The target is a bacterial 3-hydroxydecanoyl-[acyl-carrier-protein] dehydratase, an enzyme of fatty acid synthesis. Its site lies mostly on β-strands, with a helical segment and a loop also contributing, and combines hydrophobic side chains with polar and basic ones.

Target sequence: MKIKYEDFKKKTTFSKEEMVALTWGHLIKDPPPEGIPALPAPPLLMVDRVLSVEHTGSRGKIIAETDIHLDDWFFQCHFRHDPVKPGCLGVDAIWQLLGLYISLRGGVGSGRALGAKEVDFFGQIRPHNKVVRYEVSIRRYSHLEQQGVSMVLGDGSVFVDGEQVYQINQAKVGSFLNIRYDDYPLKSQHAIGGVMAVNRMEETI

The binder is a nanobody of 114 residues, which starts as: QVQLVESGGGLVQAGGSLRLSCAASGSIDSMFYRGWYRQAPGKQRELVAAIFALGITKYADSVKGRFTLSRDNAKNTVYLQMNSLKPEDTAVYYCNVGLEDSYWGQGTQVTVSS

Predicted complex (target, then binder):
Amino acid sequence: MKIKYEDFKKKTTFSKEEMVALTWGHLIKDPPPEGIPALPAPPLLMVDRVLSVEHTGSRGKIIAETDIHLDDWFFQCHFRHDPVKPGCLGVDAIWQLLGLYISLRGGVGSGRALGAKEVDFFGQIRPHNKVVRYEVSIRRYSHLEQQGVSMVLGDGSVFVDGEQVYQINQAKVGSFLNIRYDDYPLKSQHAIGGVMAVNRMEETI
Amino acid sequence: QVQLVESGGGLVQAGGSLRLSCAASGSIDSMFYRGWYRQAPGKQRELVAAIFALGITKYADSVKGRFTLSRDNAKNTVYLQMNSLKPEDTAVYYCNVGLEDSYWGQGTQVTVSS
């Protein structure tokens, strides 16, 4: 399954299996030592497959899709007797694709969604729908070498079964080298369960 | 269009403190970063400190622990608190804001006498 990092950066399509493998660190066999911006893993991963990736200079485009299933987790809780996919998950899908774009352009570090200027919801994604399509246009990709930061700015259009339902303008994602948290691994009394990997210098909260 | 107004420079003795301010006007609500660069005579402009979205900060190694960057989003202003100043901190300090394009202030002189 694993591919070389140089081949990863040249990929223009991703299958669902490849997307999931990427989220768990199982796609790239020789990743950069700094790491690439991680995508959220299932169930927060909102993209099943990437159909195309293009880039020229600082601009680019991504087309991707996800399937709708009746047993998707959000339909069971959002909302009682009124199942509808949360619009915010469509916004996050655009940020996820922008993060992937940073990785494909050779960006390294920890990824963060940084905002958007405008978000509009024109329609809904409901349980009878079949396929969501994401169309992302990259306005600008920038690498700030001295700061150890890569940034991407783009617009996303979200379609369900051929009809546009969302528009996200000027969505921003960055990747940052050497993010440090002075309070890590501080946790509250309510941080019960789970594993905080990598740190054994814990303060008990 | 973004306009940047810097203030707070001046002459100070070594060991002293100064606080620089940079007030921004115009459409800055979508900026990627705000910060400060400095340039001493005959040297290249260098990063001093920057704050990005989410409050992520970057500092030059030469100023860590002495300089603190902060912001007041309601006033569209960033501050650089400069403590324990040294003669080598003498430079023109420039405010810098990044959006799709990068914007620069006019510069404010900081002079640290020994």

None of these binders has been made or assayed, so structures and outcomes alike are computed. Numbering is sequential along each chain and follows no antibody scheme.

In the starting model, the binder's CDR1 lays F32 against the target's L114, M151, L153 and K172, and Y33 against L144 and M151. In CDR2, F52 meets the target's Q147, V149 and F176, while framework Y37 hydrogen-bonds to Q147. Each candidate is built from, and compared with, the incumbent, the best design so far.

With L54I, the binder likely ranks above the incumbent. This CDR2 position rests on the target's R112 and L114 both before and after, but elsewhere binder I56 gains a contact with target I179, and binder E100 with target R139. Moving the side chain's branch nearer the backbone may adjust how the loop sits while keeping it hydrophobic. L54I is carried forward.

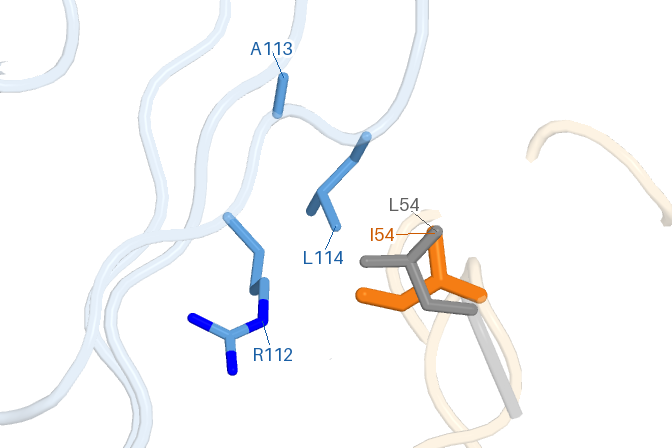
L54I is shown with the old side chain in gray, the new one in orange, and target R112, A113 and L114 in blue. Dashes in these pictures mark polar contacts in a single prediction; the discussion ignores those that don't recur across predictions.

For Y33F, the predicted result against the incumbent is worse. The CDR1 tyrosine lies on the target's L144 and M151, whereas the phenylalanine candidate cannot be placed reliably. Only the hydroxyl is removed, which suggests that it matters, although these nonpolar contacts do not show why. Y33 stays.

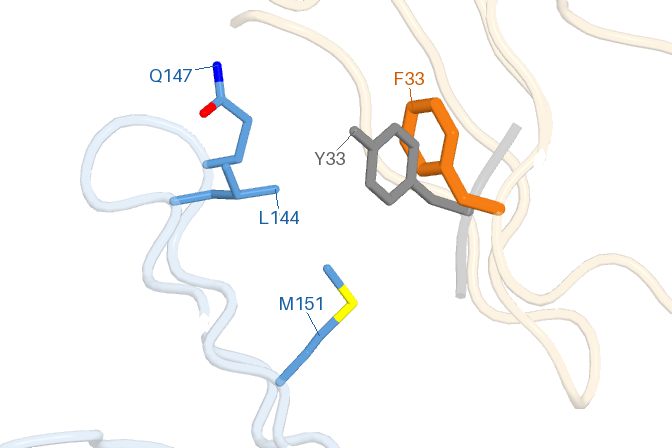
Y33F is shown beside target L144, Q147 and M151.

Predicted binding of the candidate combining F32V and E100Q is severely impaired. Binder F32 spans the target's L114, M151, V152, L153 and K172, and E100 in CDR3 forms a salt bridge with target R139. No dependable pose emerges after the change. Valine has less reach and glutamine no charge, so either could be responsible, and neither is kept.

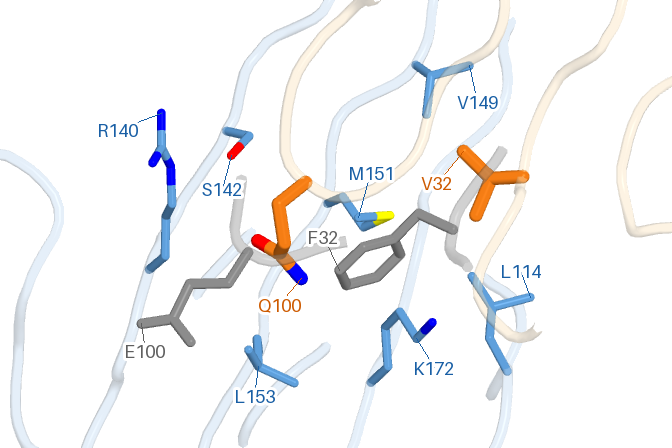
F32V and E100Q appear with target residues including L114, R140, M151 and L153.

Together, Y33G, F52P, I56V and L99F are expected to make the binder hold the target far less tightly. The original aromatics both touch the target's L144 and M151, while binder I56 meets target F176 and I179, and binder L99 meets target L153. Removing two rings plausibly strips much of the hydrophobic contact, but the pose is uncertain and the four effects cannot be separated. The incumbent stands.

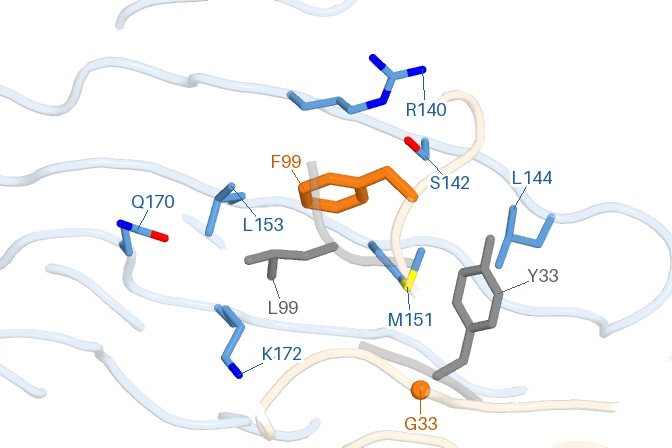
L99F and Y33G are laid onto the earlier design's pose, near target R140, L144, M151 and L153.

The F32Y candidate, set against the incumbent, is predicted to be a much weaker binder and is discarded. It adds a hydroxyl to the ring lying among the target's L114, M151, V152 and L153. Burying a polar group there without a partner would be costly, though no trustworthy pose is available to confirm this reading.

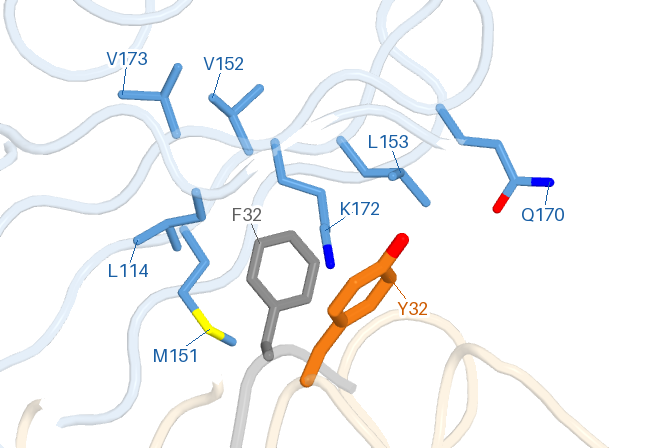
F32Y is laid onto the earlier design's pose, among target L114, M151, V152, L153 and K172.

With F32Y and A53F in place, the binder is computed to underperform the incumbent by a wide margin. A53 in CDR2 only grazes the target's L114, and where the larger ring would sit is unresolved. Since F32Y alone already fares badly, the result shows only that A53F does not rescue it. Both are dropped.

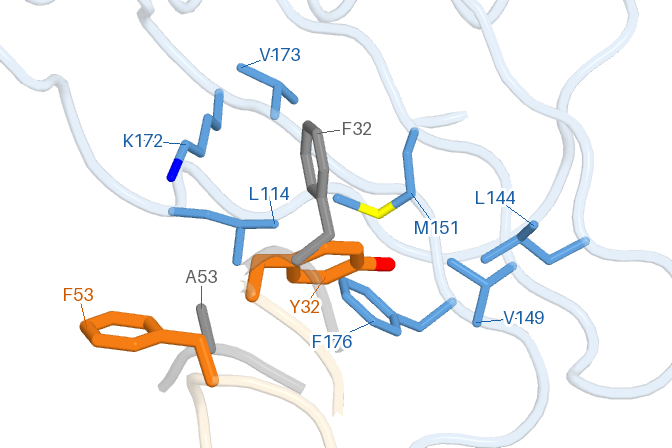
F32Y and A53F are drawn with target residues including L114, M151, K172 and F176.

With F52Y, the binder likely ranks below the incumbent. The CDR2 phenylalanine contacts the target's L144, Q147, V149, M151 and F176, but the tyrosine keeps only F176 as the pose shifts. Binder Y37 loses its hydrogen bond to target Q147, and binder F32 leaves target V152 and L153. New contacts, from binder Y33 and N96 to target Q147 and from binder S102 to target L144, apparently do not compensate. F52 is retained.

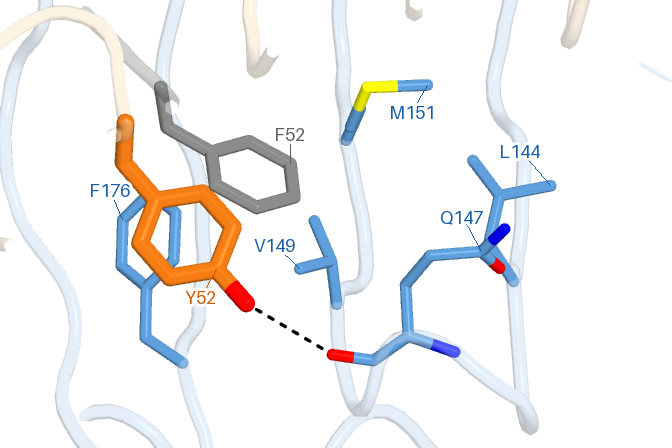
F52Y is shown with target L144, Q147, V149, M151 and F176.

For F32L, the computed comparison with the incumbent comes out far worse. Leucine is hydrophobic, yet it yields no convincing pose on the patch that phenylalanine covers, from the target's L114 to K172. Hydrophobicity alone thus seems insufficient at this CDR1 position, where reach or shape may also count. The substitution is rejected.

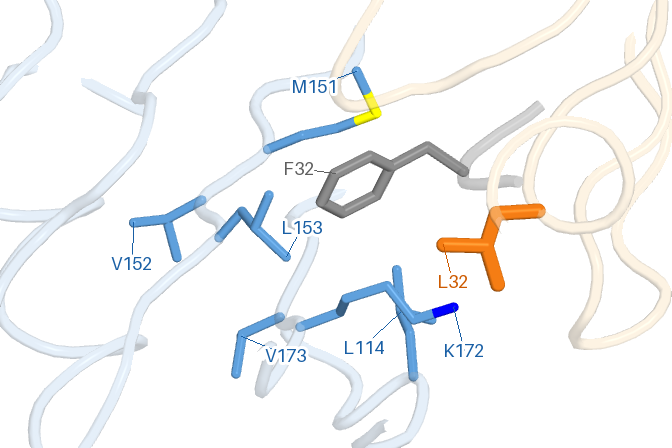
F32L is laid onto the earlier design's pose, beside target L114, M151, L153 and K172.

Predicted binding of the A50S candidate is improved. Either side chain at this CDR2 position only brushes the target's Q147, although serine offers a hydroxyl to that polar neighbour. Elsewhere, binder S30 trades a backbone hydrogen bond with target K172 for a hydrogen bond with Q170. These small changes do not clearly explain the gain. A50S joins the incumbent.

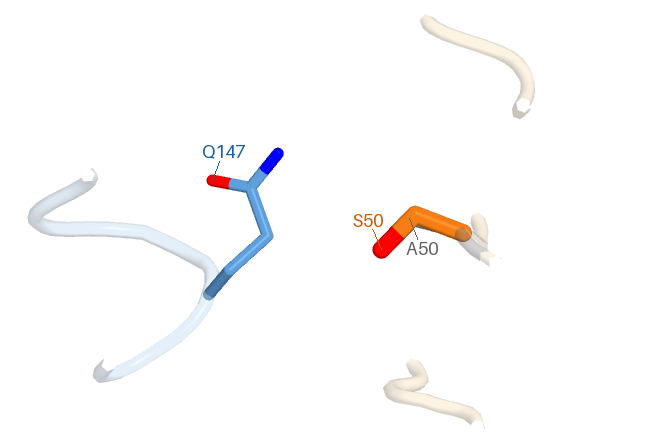
A50S is shown next to target Q147.

The pair F52H and A53P is expected to loosen the binder's grip greatly. Histidine puts a smaller, more polar ring where phenylalanine lies on the target's L144, V149, M151 and F176, and proline constrains the CDR2 backbone near target L114. The candidate has no well-defined pose, and the loss cannot be assigned to either substitution. Neither is adopted.

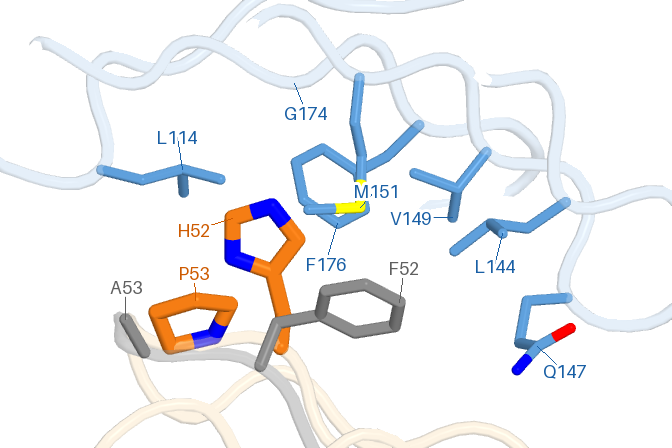
F52H and A53P are laid onto the earlier design's pose, near target L114, L144, V149, M151 and F176.

The candidate carrying S30G, F32M, F52Y and D101A, set against the incumbent, is modelled as a far weaker binder. In CDR1, G30 exchanges the serine's bond to target Q170 for a backbone bond to K172, and M32 retains only the target's M151 and K172. Binder Y52 hydrogen-bonds to target Q147 but leaves L144, while D101A removes a CDR3 salt bridge to target R140. Thinner packing and the lost charge pair may both contribute, and the set is discarded.

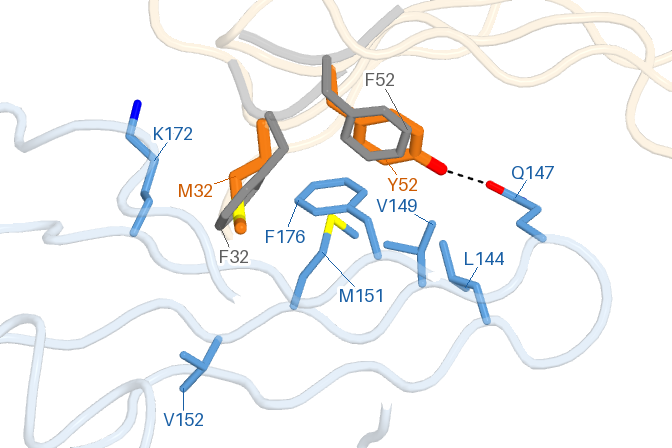
F32M and F52Y appear with target residues including Q147, V149, M151, K172 and F176.

With I28L, F32M, A53P and S102D in place, the binder is predicted to outperform the incumbent. Binder position 28 makes no steady contact before or after. M32 keeps the target's M151, L153 and K172, giving up L114 and V152 but reaching R140, while binder P53 settles against L114, which alanine only grazed. In CDR3, D102 forms a salt bridge to target R140 where serine had no stable partner.

That arginine also gains hydrogen bonds from binder Y33 and the L99 backbone, although binder E100 loses its backbone bond to it and its contact with target L153. Fuller engagement of R140, with proline covering L114, is a plausible explanation, but no single substitution can take the credit. All four are carried forward.

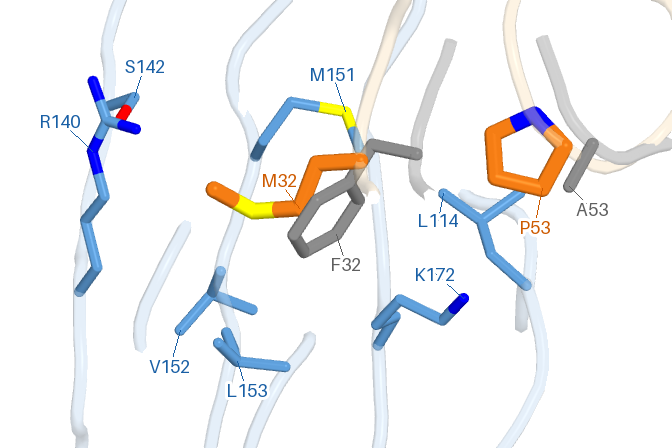
F32M and A53P are drawn with target residues including L114, R140, M151, L153 and K172.

With L99E, the binder likely ranks alongside the incumbent. This CDR3 residue bonds to the target's R140 through its backbone, which glutamate does just as leucine did. The added charge finds no salt bridge, and binder E100 loses one with target R59. L99 remains.

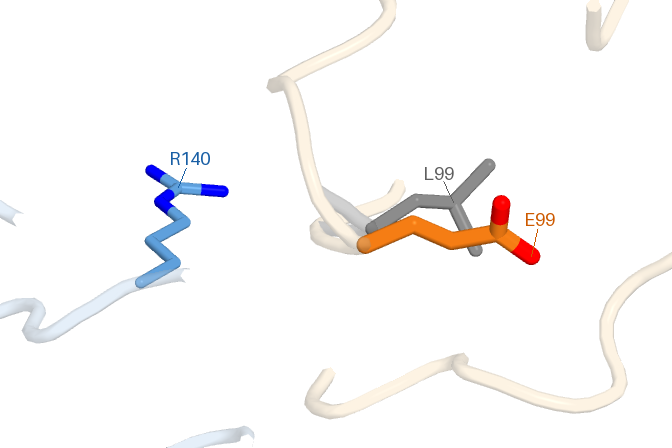
L99E is shown next to target R140.

For F52Y, now made in the incumbent bearing M32 and P53, the prediction is again worse. Tyrosine holds the target's V149, M151 and F176 but loses L144 and Q147. Target Q147 also loses a hydrogen bond from binder S50 and a contact with binder K58. The extra hydroxyl seems hard to accommodate without disturbing this region, and phenylalanine stays.

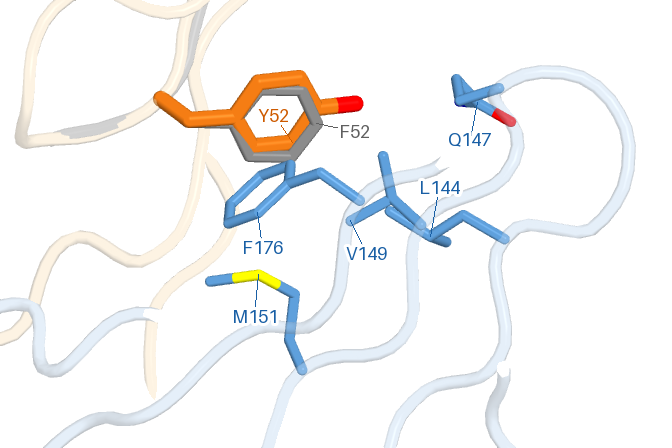
F52Y is drawn among target L144, Q147, V149, M151 and F176.

Modelled binding of the candidate with R34M and T57I is improved. Neither position, in CDR1 and CDR2 respectively, touches the target steadily before or after. Binder S30 gains a backbone hydrogen bond to target Q170, and binder E100 loses its salt bridge to target R59. The contacts do not explain the result, which may reflect an indirect effect on the loops. Both substitutions are kept.

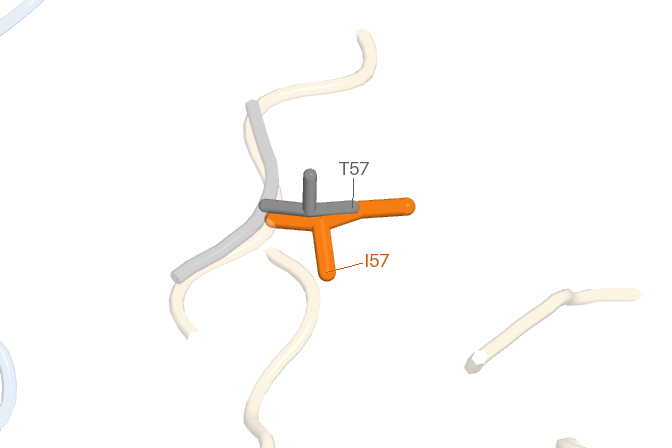
T57I is shown with no target residue near enough to be drawn.

This last candidate is the best overall and is predicted to bind far better than the starting design, with a confidently modelled interface. It carries I28L, F32M, R34M, A50S, A53P, L54I, T57I and S102D.

Final sequence: QVQLVESGGGLVQAGGSLRLSCAASGSLDSMMYMGWYRQAPGKQRELVASIFPIGIIKYADSVKGRFTLSRDNAKNTVYLQMNSLKPEDTAVYYCNVGLEDDYWGQGTQVTVSS

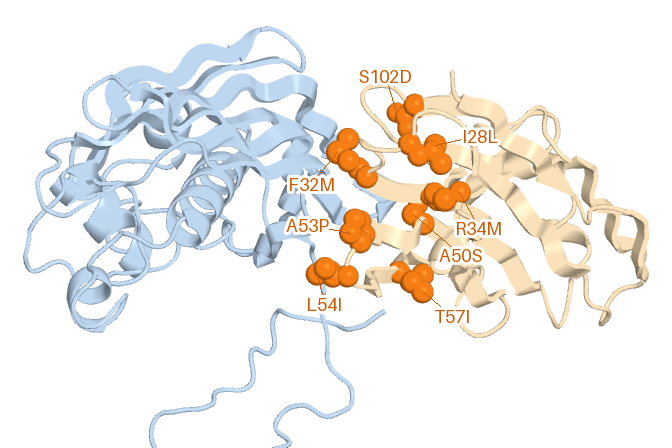
The whole final complex shows the target in pale blue and the binder in pale orange, with side chains that differ from the start as orange spheres.

Against this target, the predictions favor a closely fitted hydrophobic centre built on binder positions 32, 33 and 52. They prefer phenylalanine at 52, over the target's L144, V149, M151 and F176, and tyrosine at 33, which in the final model also bonds to target R140. Position 32 accepts phenylalanine, or methionine in the company of L28, P53 and D102, with nonpolar P53 and I54 covering the target's L114.

Around that centre, the favored design supplies acids and hydrogen-bond partners: binder D29, E100 and D102 pair with the target's K117, R139 and R140, respectively, and binder Y37 and S50 bond to target Q147. The predictions argue against adding a hydroxyl at 32 or 52, removing the one at 33, or placing leucine at 32, however conservative these substitutions look.